Student: The target is a TonB C-terminal domain-containing protein from Flavobacterium.

Target sequence: MKKYLLFFTFLFIQNVKSQNVEQSNPIQQKVYEYEKIQVKPEFPGGMENFYKFIEANYKKPDEAKGVSGPVSVNFIVDINGYITYIDLRKDIGYKTGKELIRAVMKSPKWLPGEQDGYHVKTEMKFTFNVK

Starting binder: EEEEDEDDDDDYSDLYVYKIGIKWYENRLKSGGYSESKREYYLENLKEIQKRYKLAKERHKRREERDEEGEEEEEQ

Predicted starting complex, target first:
């Protein structure tokens, strides 16, 4: 019965997964675009606070002395709120992209995106202006 | 880690970032209307952010104490 050990919360979630194991929950297998998802993933305090987090952690490489410009990454916030994939979309060289990846990976856990009541993977696009 | 504070200690932005994150999770916990597993998720994330805030606050406080000792030694 559902109220059994199922209401222990964790066991209930595992039973749902067992019911769907042969095809896995397809909603949780997909990567959703930030702009099309029902509930957007959120950094603690919102995306403005994420930018400030990157500013606080970004260490401009010595190789980039005198270099400035936008560096862009795409990354995935997974169903647990971890960043699990980062790709440089726009790089200005001089290790600026590598440093942005390092700073992003220092992030605390996020609230994951939601679609149809499930936590889902969400692709984020982020641009940091190297000064 | 072997280094004790390589961050920019002139910049208090890390304190503000974590403080905002703490308040944000505290507000979510107060709002209710969420499952028990989601409540546990909020609590775990809040705990991580609180730890980050405490460490950053301690680092800044020690820096301020060193600065004050350098300036206020003429008196008690």

Tutor: All structures and outcomes here are computed predictions, untested by experiment.

Student: Say we put Y25R and R28K into the binder. Gain, loss or no real change?

Tutor: A large predicted loss. Binder Tyr25 rests on target Pro44 and Leu111, while binder Arg28 touches Leu111 and forms a salt bridge with target Glu42. The variant has no reliable docking position. Replacing a ring with a charge may spoil that nonpolar patch, but the mutations aren't separated.

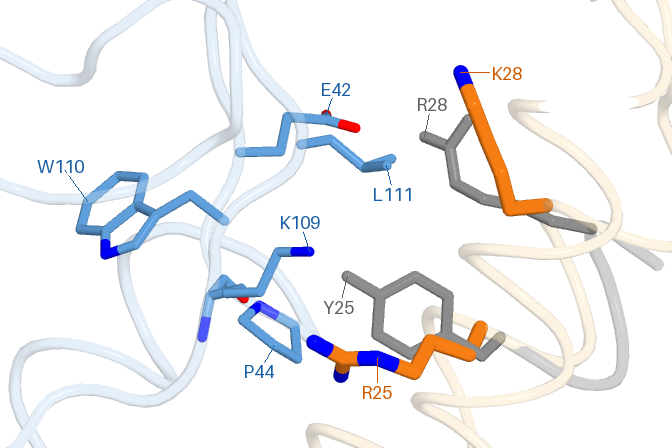
Y25R and R28K overlaid on the earlier pose near target Glu42, Pro44 and Leu111, with old side chains gray, new ones orange and target residues blue. Here and below, any dashes link polar atoms that lie close in one sampled model; some don't hold up in repeat predictions, and the text doesn't count them.

Student: Does E48V give the target a stronger partner than the running best?

Tutor: No, a much weaker one is predicted. Binder Glu48 lies against target Pro108 and hydrogen-bonds to the Lys109 backbone. Valine's side chain cannot make that bond, which may be why the placement becomes uncertain.

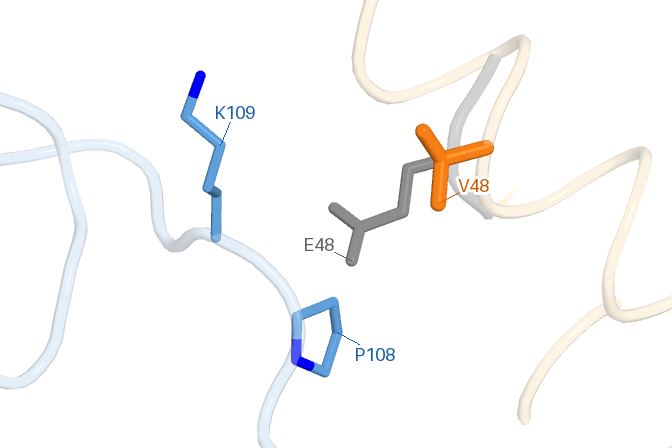
E48V beside target Pro108 and Lys109.

Student: I'm thinking about E44L. Worth it?

Tutor: Probably not; binding is predicted to fall sharply. Binder Glu44 only grazes target Lys109, yet with leucine no dependable pose emerges. So faint a contact hardly explains it, though losing a negative charge near lysine could matter.

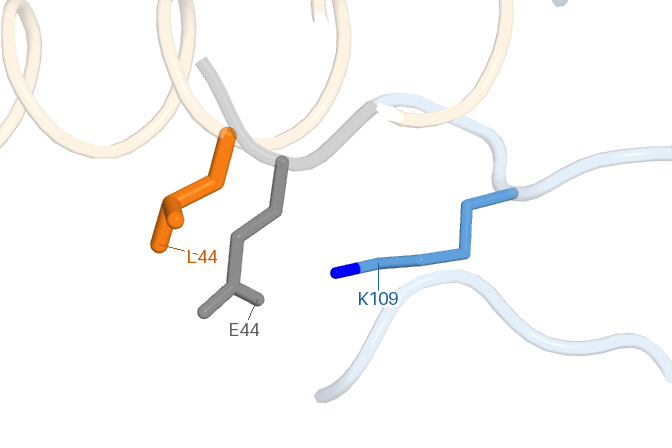
E44L beside target Lys109.

Student: Would Y42R with R52K strengthen the binder's grip?

Tutor: No, the modelled grip weakens greatly, with no clear pose. Binder Tyr42 covers target Leu111, and binder Arg52 lies on target Pro108 while hydrogen-bonding to the Lys106 backbone. Arginine is a less natural partner for leucine, and lysine offers fewer hydrogen-bond donors than arginine. Either change could be responsible.

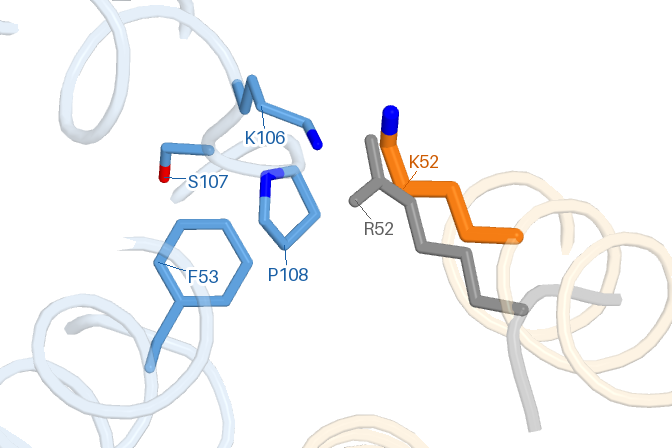
R52K near target Lys106, Ser107 and Pro108.

Student: Can the I49Y variant out-bind the running best?

Tutor: No, it is predicted to fall short. Binder Ile49 meets target Pro44 and Pro108, and tyrosine meets the same pair, so the contacts don't explain the drop. Perhaps the larger ring fits less comfortably.

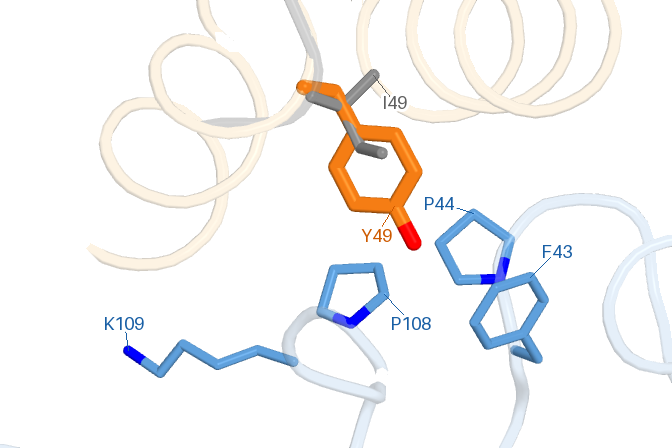
I49Y near target Pro44 and Pro108.

Student: Say we introduce E6D and E48K. Gain, loss or no real change?

Tutor: A large computed loss, with the docking unresolved. Binder Glu6 sits in a loop without lasting target contact. I suspect position 48 more, since lysine replaces a hydrogen-bond acceptor with a positive charge beside target Lys109, but this pair doesn't isolate it.

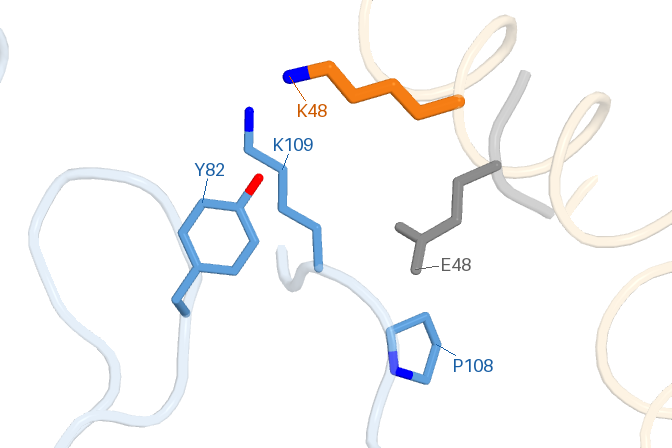
E48K beside target Pro108 and Lys109.

Student: Does V17L make a stronger partner for the target?

Tutor: No, a far weaker one in the prediction. Binder Val17, on the first helix, nestles against target Phe43, Lys52 and Phe53, with a backbone hydrogen bond to Asn49. Leucine is also nonpolar, yet gives no trustworthy pose, suggesting there is little room for a longer side chain.

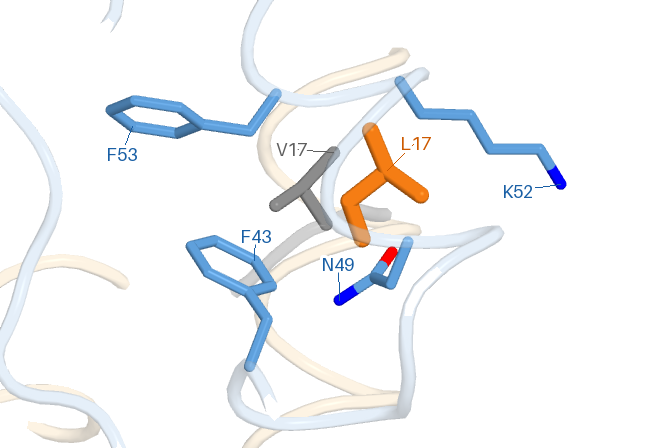
V17L overlaid on the earlier pose among target Phe43, Asn49, Lys52 and Phe53.

Student: What about E69R? Worth it?

Tutor: Probably, yes. A gain in binding is predicted, and this becomes the running best. Binder position 69, on the second helix, keeps no regular contact with the target as either residue, so contacts can't explain it. Reversing a charge in this very acidic binder might help indirectly.

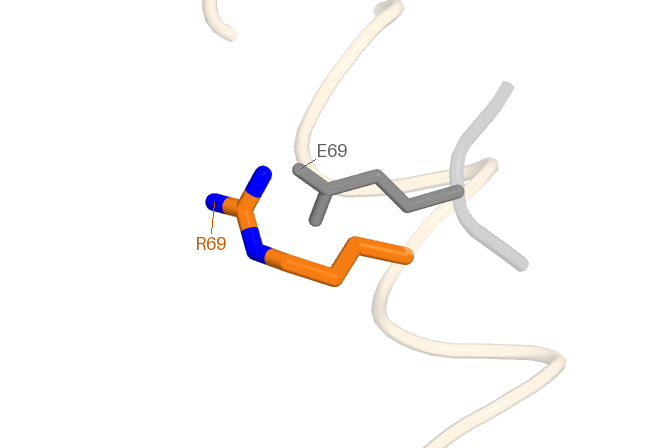
E69R with the old binder overlaid on the new pose and no target residue close enough to draw.

Student: Would R52G strengthen the grip?

Tutor: No, the predicted grip weakens. In the running best, binder Arg52 lies on target Pro108 and hydrogen-bonds to the backbones of Lys106 and Ser107. Glycine keeps none of this. Binder Tyr18 also leaves target Phe53, and binder Glu48 loses Pro108 and its backbone bond, so the arginine seems to steady the wider interface.

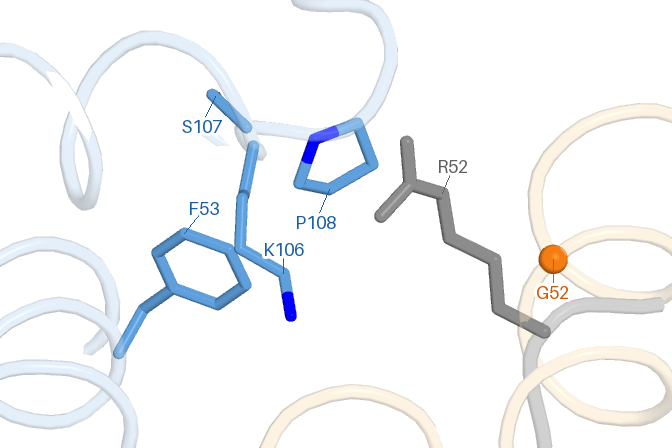
R52G near target Lys106, Ser107 and Pro108.

Student: Can the W24H variant out-bind the running best?

Tutor: No, it is predicted to fall far short. Binder Trp24 spreads across target Glu42, Pro44, Gly45 and Leu111, spanning two loop segments. Smaller, more polar histidine probably cannot cover that surface, and the binder finds no convincing position.

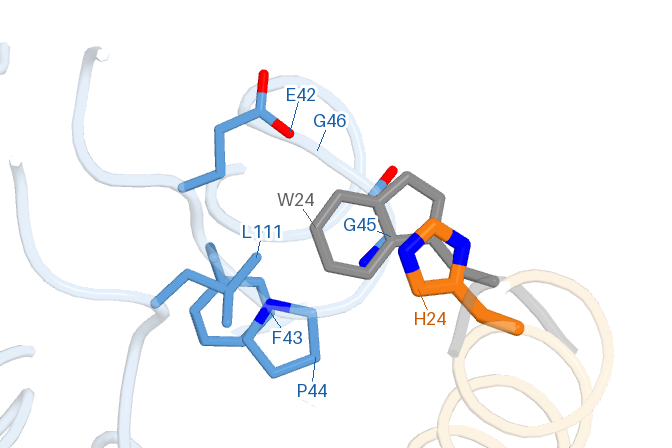
W24H overlaid on the earlier pose near target Glu42, Pro44, Gly45 and Leu111.

Student: Say we make V17K and K38R. Gain, loss or no real change?

Tutor: A large predicted loss, without a credible pose. Binder Lys38 forms a salt bridge with target Glu114, which arginine could in principle keep. Lysine at binder position 17 brings length and charge to the target's two phenylalanines. That seems the likelier cause, though it isn't tried alone.

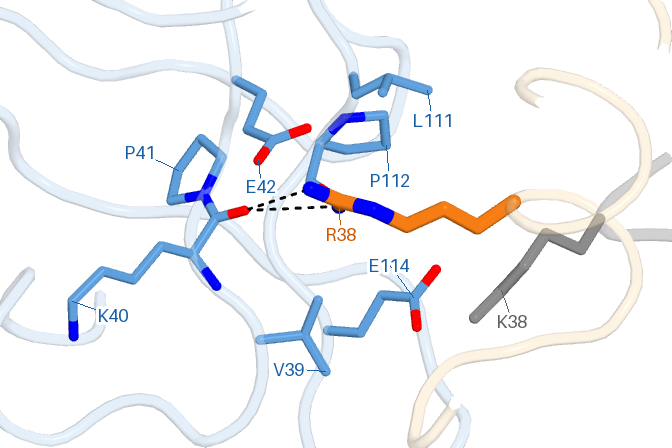
K38R near target Pro112 and Glu114.

Student: Does D14E with E48R give the target a stronger partner?

Tutor: No, a much weaker one is expected, and its placement is unreliable. Binder Asp14 just brushes target Ala56, and glutamate keeps its charge. Binder Glu48 touches target Pro108 and Lys109 and bonds to the latter's backbone. Arginine there could repel the lysine, though D14E may contribute too.

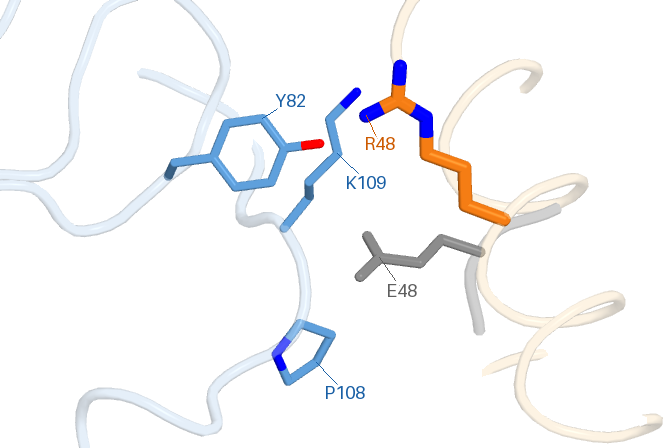
E48R overlaid on the earlier pose beside target Pro108 and Lys109.

Student: I'm considering E44A with E48L. Worth it?

Tutor: Probably not; predicted binding drops steeply, and no firm pose remains. In the running best, binder Glu44 forms a salt bridge with target Lys109, while binder Glu48 holds that lysine's backbone. Neither nonpolar replacement can do those jobs, consistent with the single mutations at these positions.

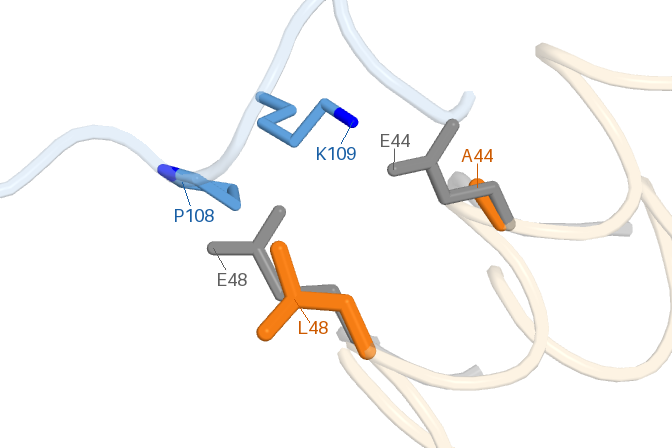
E44A and E48L overlaid on the earlier pose near target Pro108 and Lys109.

Student: Would D14L strengthen the grip?

Tutor: Yes, it strengthens predicted binding and joins E69R in the running best. Where binder Asp14 only skimmed target Ala56, leucine settles against both Ala56 and Phe53. Covering that nonpolar helix face apparently outweighs binder Glu48 losing its packing against target Lys109.

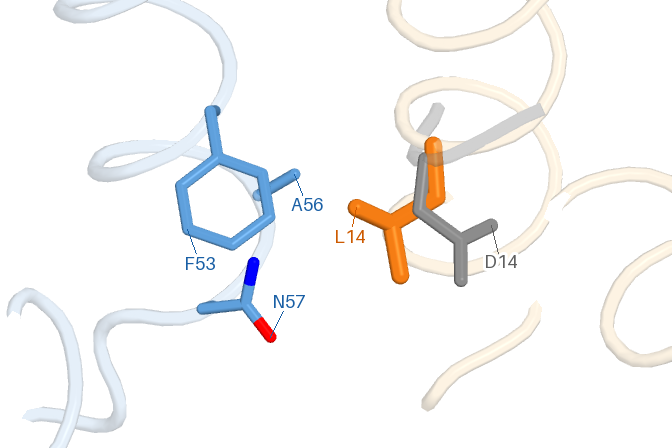
D14L near target Phe53 and Ala56.

Student: Can Y25E with K38R out-bind the running best?

Tutor: No, it falls well short in the prediction. Binder Arg38 keeps the salt bridge to target Glu114, but binder Glu25 gives up tyrosine's contacts with target Pro44 and Leu111. Binder Arg28 also leaves Leu111, and binder Asn45 loses a hydrogen bond to the target's Trp110 backbone. That points toward the missing ring, without clearing K38R.

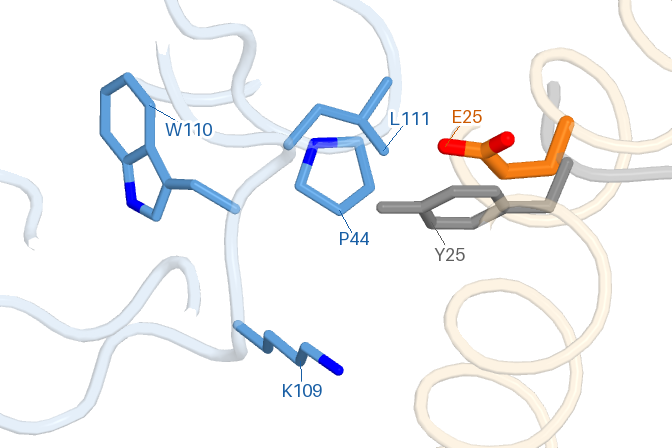
Y25E near target Pro44 and Leu111.

Student: Say we introduce Y41M and I49L. Gain, loss or no real change?

Tutor: A predicted gain, and both are kept. Binder Tyr41 hydrogen-bonded to the backbones of target Asn80 and Trp110 and touched Asn80, Lys109, Leu111 and Pro112. Methionine retains only Leu111 and Pro112, but adds His119. Binder Leu49 reaches target Pro44 and Pro108, where isoleucine in the running best met only Pro44.

Binder Ser13 also gains contact with target Ala56, while binder Asn45 loses its bond to the Trp110 backbone. Better nonpolar fit may offset the lost hydrogen bonds, but neither mutation can be credited alone.

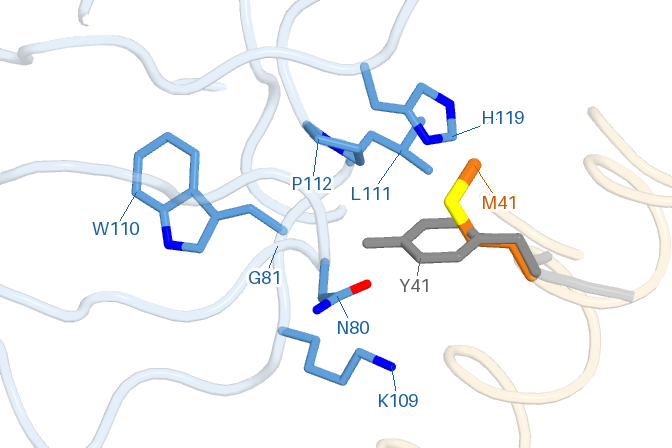
Y41M near target Leu111, Pro112 and His119.

Student: Which design is best overall?

Tutor: The one carrying D14L, Y41M, I49L and E69R. Its predicted binding is far better than the starting binder's, and its interface is modelled with confidence.

Final binder: EEEEDEDDDDDYSLLYVYKIGIKWYENRLKSGGYSESKREMYLENLKELQKRYKLAKERHKRREERDERGEEEEEQ

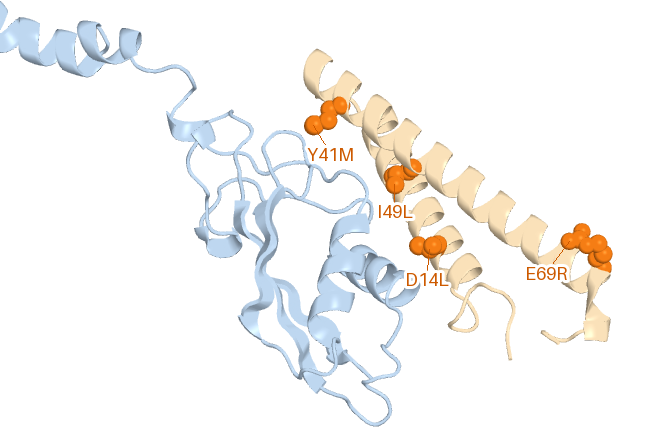
The final complex, with the target pale blue, the binder pale orange and side chains differing from the start as orange spheres.

Student: What does this target want from a binder?

Tutor: The predictions favor a close-fitting nonpolar center. On the binder's first helix, that means Leu14 and compact Val17 against target Phe53, with aromatic Trp24 and Tyr25 over target Pro44 and Leu111. On the second, Tyr42 and Met41 cover target Leu111 and Leu49 meets Pro44 and Pro108, though Met41 and Leu49 are supported only as a pair.

Around that center, they favor binder Glu44 and Glu48 at target Lys109, and binder Arg52 at the backbone of target Lys106 and Ser107. Binder Arg28 and Lys38 pair with target Glu42 and Glu114, but neither is varied alone. Binder Arg69 is favored for reasons that remain unclear.

They argue against lengthening binder Val17, shrinking Trp24, putting tyrosine at 49, placing charges at 25 or 42 (seen only in paired mutations), and giving up Glu44, Glu48 or Arg52.